# Side-chain replacements in a minibinder against a Pleurotus eryngii gag domain protein

The binder covered a largely helical surface on a retrotransposon gag domain-containing protein from Pleurotus eryngii, where aromatic and aliphatic side chains lay among charged and polar ones. The target sequence may represent a single domain, and the binder had 83 residues in three helices. All structures and binding effects described here were inferred by computation, not observed in experiments.

Target sequence: MDWDTYKEQMRSIFLPVNSEYTTRMSILRMKQGSRPFIDYTLDVMGKNNLLARTDSFMNDDFIRNAIEAGMEADLAVECHRENTNSVVAFKAWMDEVKHLDEKR

Starting binder: DELKRSLESQRASLEADLASVESVRVSPSSRREKELFKEALEDFIDAIDDVLESEDRDRETTQRAFERLARALKELVRVLMSD

Predicted complex (target, then binder):
């Protein structure tokens, strides 16, 4: 096999993977900013659904970690104080944090 | 779990690619391209290992590992597209 043929085979493998990893990184860089926590999390989960039929799809635990990394700092402090990180189920955790966000 | 298995599968495929590239014939003018590609494969494997090792650490470490992984893949694609 010559080099040009090998490169073309490698392109067909890695270009799709690169597109998926780029989308995943864009999700991981999302921030809550000034918006309500629920709007932020729906946006994150919505973008992750673009990856749903790929090996790059992020499970609930991973999405939870991404949401925690991008949440508003004052909310994160309140979550730590209220020990919401002990909530195991993703949906229950999300509802608890949403409640804390709405109270403040 | 699924992400870990996917990365481990990707890592195994990259090791196979690294082995197979040794049998690829190159002209003297393409020798540097082949070496850059091999280096990019090795860096991508190392970046996967960083992500796998970050699993038990804080969120900042995990984020940095994913950023390194994305950069390694972009560099690999850049080398493949440079003619």
């Amino acid at each position: 096999m010559d080099w040009d043929t090998y490169k073309e085979q490698m392109r067909s493998i890695f270009l799709p993977v690169n597109s998926e990893y780029t989308t995943r990184m864009s999700i991981l860089r999302m921030k809550q900013g000034s918006r309500p926590f629920i709007d932020y999390t729906l946006d994150v989960m919505g973008k992750n659904n673009l990856l749903a039929r790929t090996d790059s799809f992020m499970n609930d635990d991973f999405i939870r970690n991404a949401i925690e990394a991008g949440m508003e700092a004052d909310l994160a402090v309140e979550c730590h104080r209220e020990n919401t990180n002990s909530v195991v189920a993703f949906k229950a955790w999300m509802d608890e944090v949403k409640h804390l966000d709405e109270k403040r | 779990d699924e992400l870990k298995r996917s990365l481990e599968s990707q890592r195994a495929s990259l090791e196979a690619d690294l082995a197979s590239v040794e049998s690829v014939r190159v002209s003297p003018s393409s020798r540097r391209e082949k070496e850059l590609f091999k280096e990019a494969l090795e860096d991508f494997i190392d970046a996967i290992d960083d992500v796998l090792e970050s699993e038990d650490r804080d969120r900042e470490t995990t984020q940095r590992a994913f950023e390194r992984l994305a950069r390694a893949l972009k560099e690999l694609v850049r080398v493949l597209m440079s003619d």

In the starting model, the binder's first two helices and their connecting loop gathered around target W3 and Y6, while its third helix ran across target F14, Y21 and M25. Each step altered the binder and was compared with the reference, meaning the best design up to that point.

## 1. Positions 30, 33 and 67

Replacing S with T at position 30, E with M at 33 and E with A at 67 was expected to reduce affinity. Binder S30 and E33 had lain against target W3, and binder E67 against target M25. Methionine could not reproduce the hydrogen bond and salt bridge that E33 made to target W3 and K7. However, the variant could not be placed reliably, and no single replacement could be blamed.

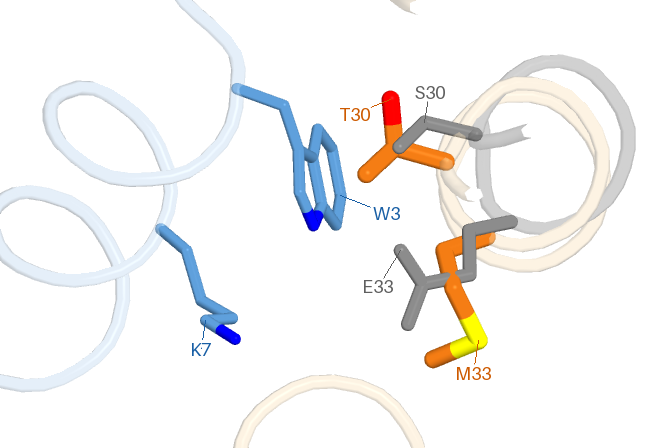
E to M at 33 and S to T at 30 near target W3 and K7, with old side chains gray, new ones orange and target residues blue. The close-ups each come from a single predicted structure, whose polar contacts are dashed; the text goes by what most predictions agree on, which may be fewer bonds.

## 2. Position 77

V to T at position 77 was strongly disfavored by the calculation. This third-helix valine had rested against target F14, L15 and N18. Threonine has a similar shape but exchanges a methyl for a hydroxyl, which probably suited this mostly nonpolar patch poorly. The resulting complex was too uncertain to confirm this.

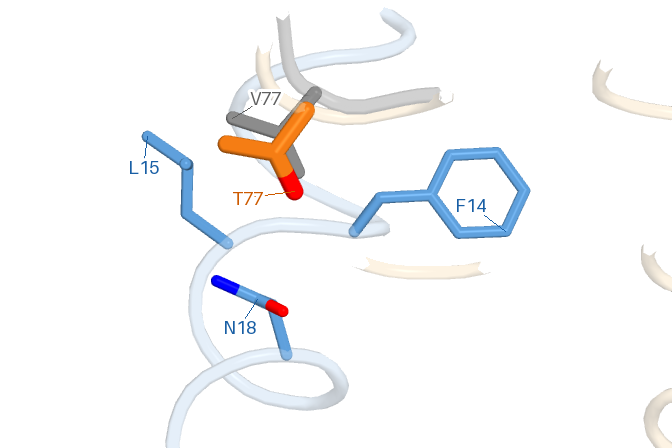
V to T at 77 beside target F14, L15 and N18.

## 3. Positions 1, 25 and 81

D to Y at position 1, R to M at 25 and M to D at 81 were together expected to reduce affinity sharply. Binder D1 and R25 had only grazed the target, whereas binder M81 had lain along target R11. Aspartate might have paired with that arginine, but no dependable binding arrangement emerged.

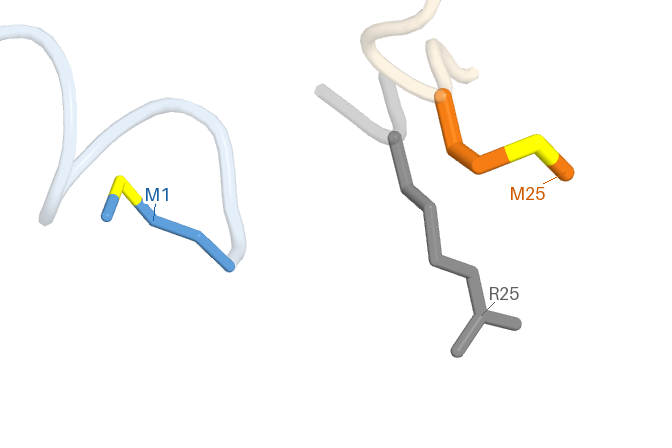
R to M at 25 near target M1, with the variant overlaid on the earlier design's pose.

## 4. Positions 25, 59 and 74

The combination of R to F at position 25, R to I at 59 and K to R at 74 was disfavored by the calculation. Binder F25 formed backbone hydrogen bonds with target M1 and W3, while binder R74 remained peripheral. At 59, a salt bridge to target E68 gave way to packing against target N65 and A69. That exchange may have been costly, but it was not tested alone.

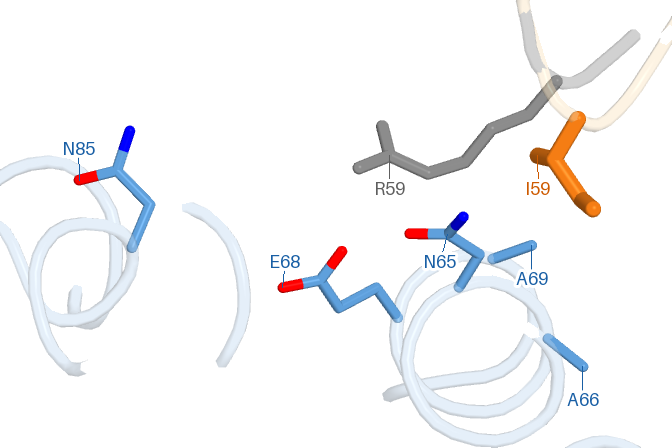
R to I at 59 among target N65, A66, E68 and A69.

## 5. Position 21

V to I at position 21 was expected to reduce affinity substantially. The first-helix valine had sat against target Y6, and with isoleucine the binder's placement became uncertain. Since both are nonpolar and branched, a lack of room for the extra carbon was a plausible cause.

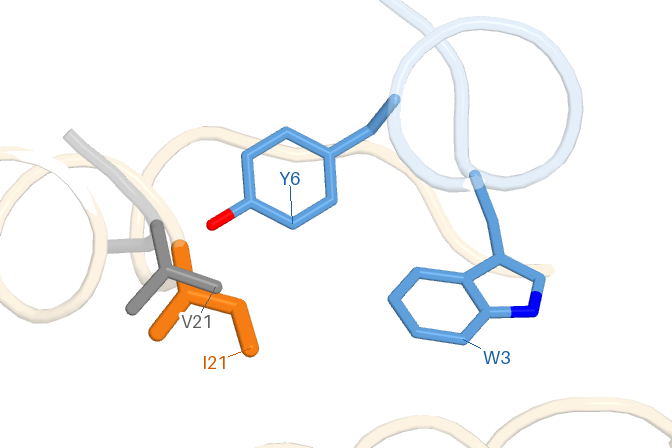
V to I at 21 beside target W3 and Y6.

## 6. Position 80

The calculation strongly disfavored L to F at position 80. Near the end of the third helix, the leucine had nestled among target K7, M10, R11 and F14, with a backbone hydrogen bond to R11. The variant yielded no trustworthy complex, suggesting that a large, flat ring could not take the place of the branched chain.

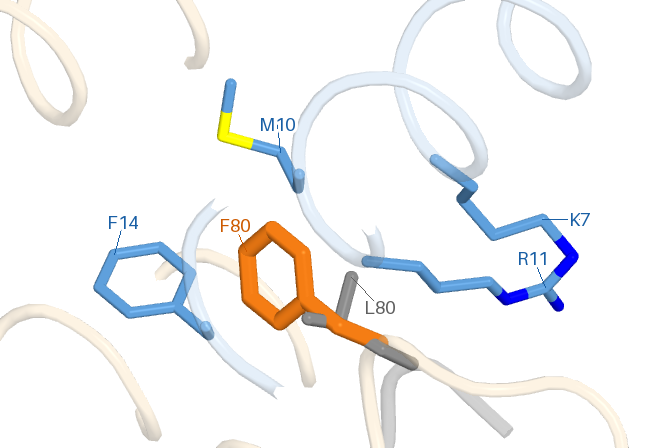
L to F at 80 among target K7, M10, R11 and F14, overlaid on the earlier design's pose.

## 7. Position 3

L to F at position 3 was expected to enhance affinity greatly, and the variant became the reference. In the first helix, leucine had contacted target F62, whereas phenylalanine lay against target Y21 and R24, an aromatic and a cationic side chain that both suit a ring. Binder F66 also shifted its contact from target F62 to Y21, and binder L41 reached target F14. This repacking apparently outweighed the loss of the salt bridge between binder R59 and target E68.

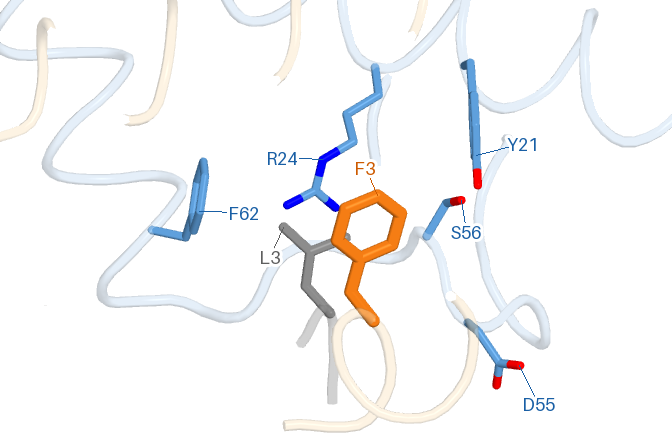
L to F at 3 with target Y21, R24, D55, S56 and F62.

## 8. Position 34

K to V at position 34 left the predicted affinity essentially unchanged and was not retained. Both side chains at this second-helix position touched target W3, suggesting that lysine supplied nonpolar surface more than useful charge. Elsewhere, gains and losses in packing appeared to balance.

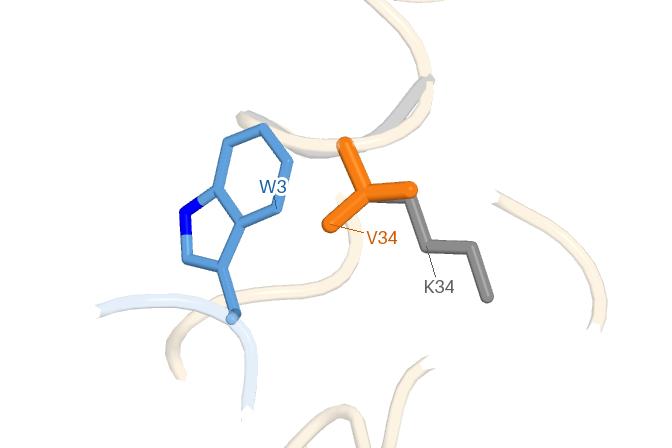
K to V at 34 beside target W3.

## 9. Position 82

S to H at position 82 was neither favored nor disfavored by the calculation, so the reference stood. Serine in the binder's tail had only brushed target K7, and histidine made no lasting contact, consistent with a position outside the main interface.

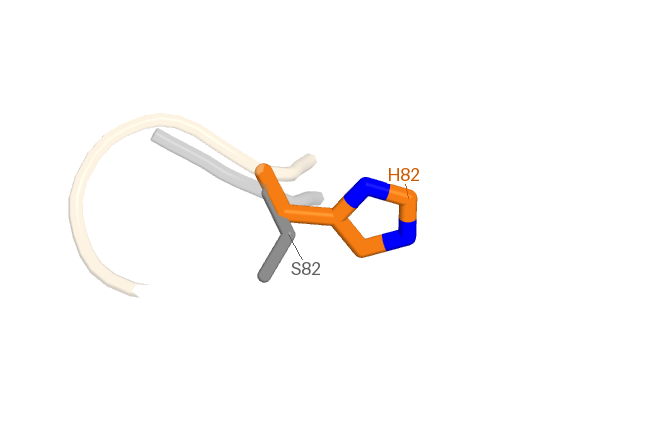
S to H at 82, with no target residue near enough to be drawn.

## 10. Position 10

Q to E at position 10 was expected to reduce affinity markedly. The first-helix glutamine had made glancing contact with target F14 and V17, and glutamate did so only with F14. These contacts did not explain so large an effect, although a charge beside nonpolar residues may have been costly.

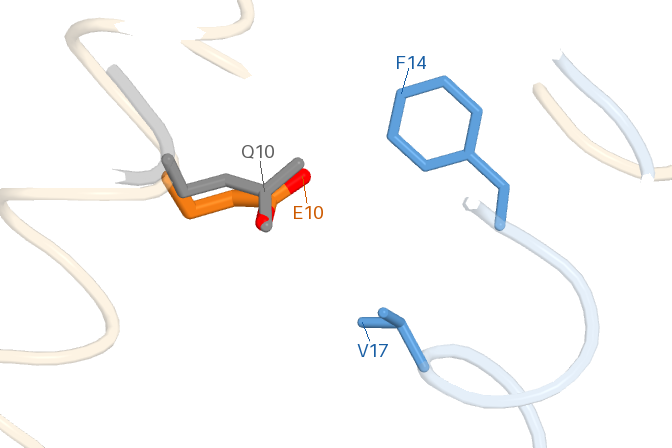
Q to E at 10 near target F14 and V17.

## 11. Positions 7, 34 and 80

L to A at position 7, K to G at 34 and L to R at 80 were jointly disfavored by a wide margin, and the computed complex was unreliable. The first two replacements removed side-chain surface near target Y21 and W3, respectively, and glycine tends to destabilize helices. The third put a positive charge beside target K7 and R11. Any of these could have contributed.

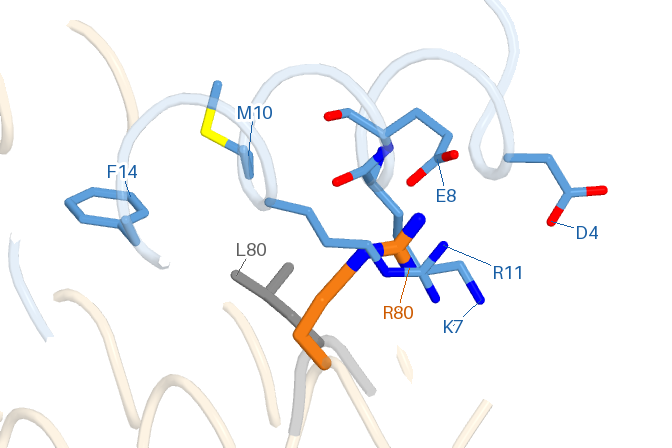
L to R at 80 near target K7, M10, R11 and F14, overlaid on the earlier design's pose.

## 12. Position 6

S to R at position 6 was expected to reduce affinity. The first-helix serine had touched target D55, and arginine kept that contact while adding packing on target Y21 and a salt bridge to target E20. However, binder D17 lost contact with target M10, and binder L73 with target F14. The long side chain may have made its local gains at the expense of central packing.

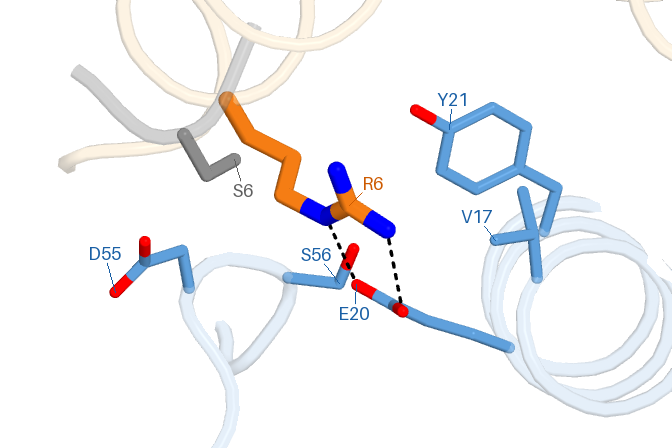
S to R at 6 among target V17, E20, Y21, D55 and S56.

## 13. Position 80

L to D at position 80 was heavily disfavored by the calculation, and the binder had no well-defined placement. Although its charge complemented target K7 and R11, aspartate offered little nonpolar surface for target M10 and F14. Taken with the phenylalanine and arginine variants, this suggested that the site required both the shape and the hydrophobicity of leucine.

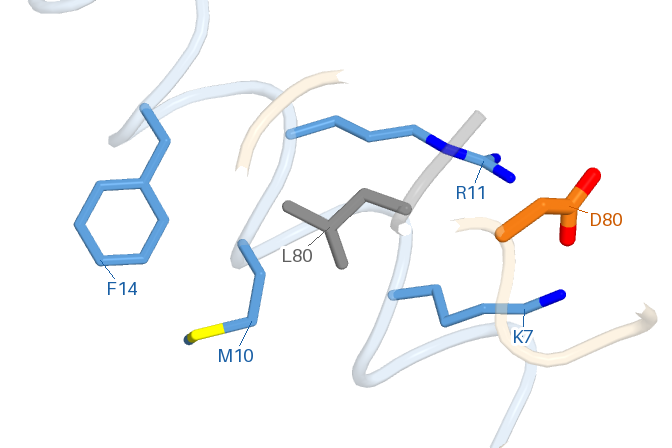
L to D at 80 among target K7, M10, R11 and F14, overlaid on the earlier design's pose.

## 14. Position 83

Replacing D with S at position 83 was expected to reduce affinity. In the reference, this terminal aspartate only skimmed target K7, and serine similarly skimmed target R11. Direct contacts explained little, but the acid had formed salt bridges with both in the starting model and may still have provided electrostatic attraction.

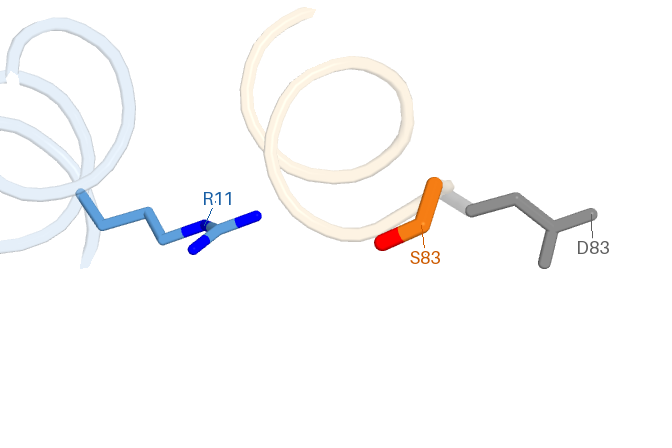
D to S at 83 near target R11.

## 15. Position 70

A to L at position 70 was favored by the calculation and joined F3 in the reference. From the third helix, alanine had reached only target M25, while leucine also contacted target Y21 and T22, probably filling unused space. Binder L7 and Q63 gained packing on target Y21 and M25, respectively, and binder K74 formed a hydrogen bond to target T22, although binder V77 lost contact with target F14.

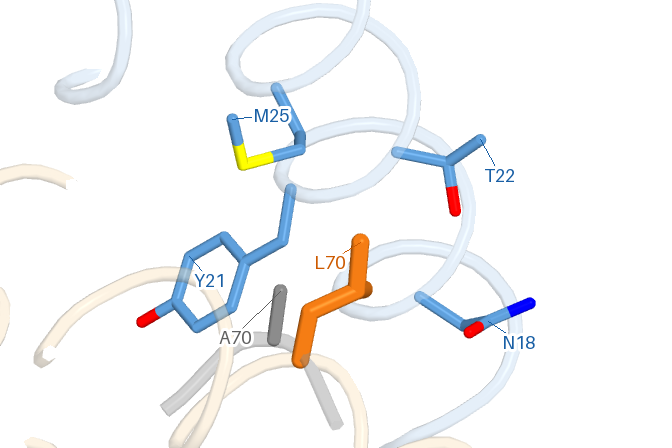
A to L at 70 among target N18, Y21, T22 and M25.

## 16. Positions 66, 76 and 82

A large reduction in affinity was expected from combining F to L at position 66, L to R at 76 and S to D at 82. Binder F66 had spanned target Y21, R24, M25 and L28, binder L76 had rested on target F14, and binder S82 had been marginal. A smaller side chain at 66 or a charge at 76 could each have disrupted packing, but the model was too uncertain to show how.

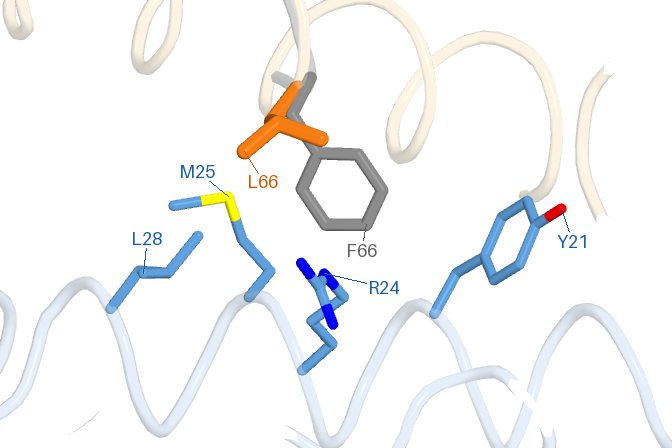
F to L at 66 near target Y21, R24, M25 and L28, overlaid on the earlier design's pose.

## 17. Positions 2, 59 and 62

E to R at position 2, R to F at 59 and T to Q at 62 were together expected to enhance affinity, and all were carried forward. At 2, a like-charge approach to target D55 became a salt bridge. At 59, arginine had by then packed only on target A69, whereas phenylalanine spread across target L28, F62, N65, A66 and A69. Binder Q62 just reached target F62. Charge pairing and broader nonpolar coverage were both plausible benefits, but neither was isolated.

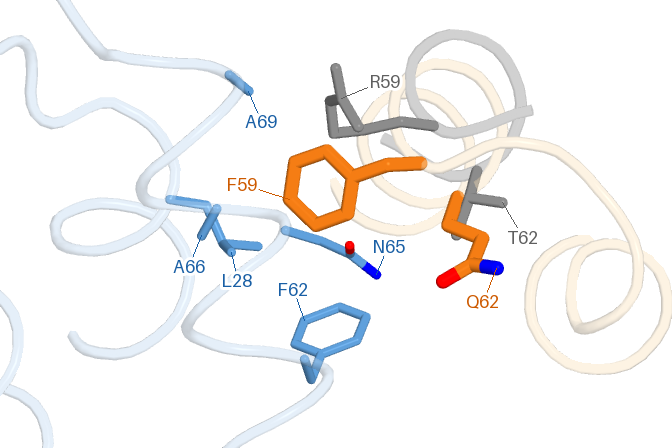
R to F at 59 and T to Q at 62 near target L28, F62, N65, A66 and A69.

## 18. Positions 33, 41 and 67

The calculation disfavored E to W at position 33 combined with L to M at 41 and E to Q at 67. Binder W33 hardly reached target W3, losing the glutamate's hydrogen bond to it and its salt bridge to target K7. Binder M41 lost a faint contact with target F14, and binder Q67 stayed on target M25 without the salt bridge to target R29. The lost polar interactions probably mattered, though their separate costs were unknown.

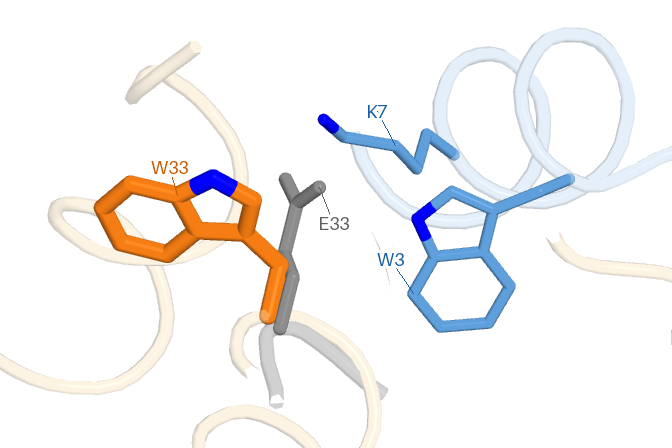
E to W at 33 beside target W3 and K7.

## 19. Position 73

L to F at position 73 was expected to reduce affinity. Both residues at this third-helix position contacted target F14, V17, N18 and Y21, so the ring found no new partner. Despite some gains elsewhere, binder F44 lost target F14, binder Q63 lost target M25, and binder R2 lost its salt bridge to target D55. The added bulk may have displaced an already close fit.

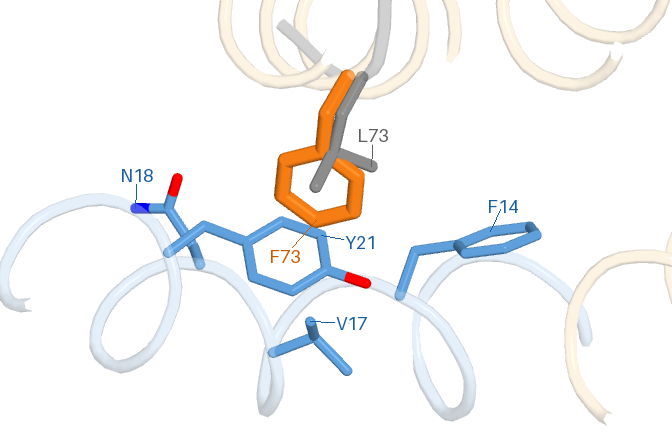
L to F at 73 among target F14, V17, N18 and Y21.

## The resulting design

The best design overall came from step 17. It differed from the start by R2, F3, F59, Q62 and L70, had a confidently modelled interface, and was expected to bind with much higher affinity.

Final binder: DRFKRSLESQRASLEADLASVESVRVSPSSRREKELFKEALEDFIDAIDDVLESEDRDFETQQRAFERLLRALKELVRVLMSD

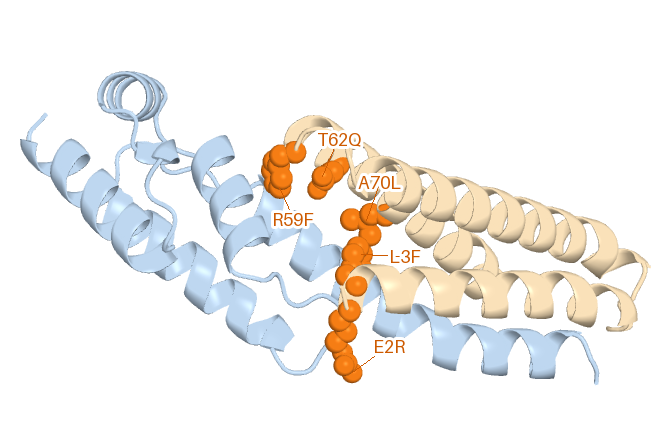
The whole final complex, with the target pale blue, the binder pale orange and side chains that differ from the start as orange spheres.

## What the predictions favored at this target

The predictions favored continuous nonpolar coverage from target W3 and Y6, through M10 and F14, to Y21, M25 and L28. Binder V21, L73, V77 and L80 appeared to need their original aliphatic shapes, while F37, F44 and F66 supplied aromatic packing. Larger side chains were favored at binder position 3, with phenylalanine against target Y21 and R24, and at 70, with leucine against target Y21, T22 and M25. Phenylalanine at 59 was supported only as part of a combination.

Around this core, the favored design paired binder R2, E33 and E67 with target D55, K7 and R29, respectively, although none of these pairs was tested alone. Binder D83 was preferred to serine, while valine at 34 and histidine at 82 were tolerated.

The calculations argued against extra bulk at binder positions 21, 73 and 80, polar or charged residues at 77 and 80, glutamate at 10 and arginine at 6. New contacts alone did not ensure a predicted gain, and the packing around target F14 and Y21 appeared especially worth preserving.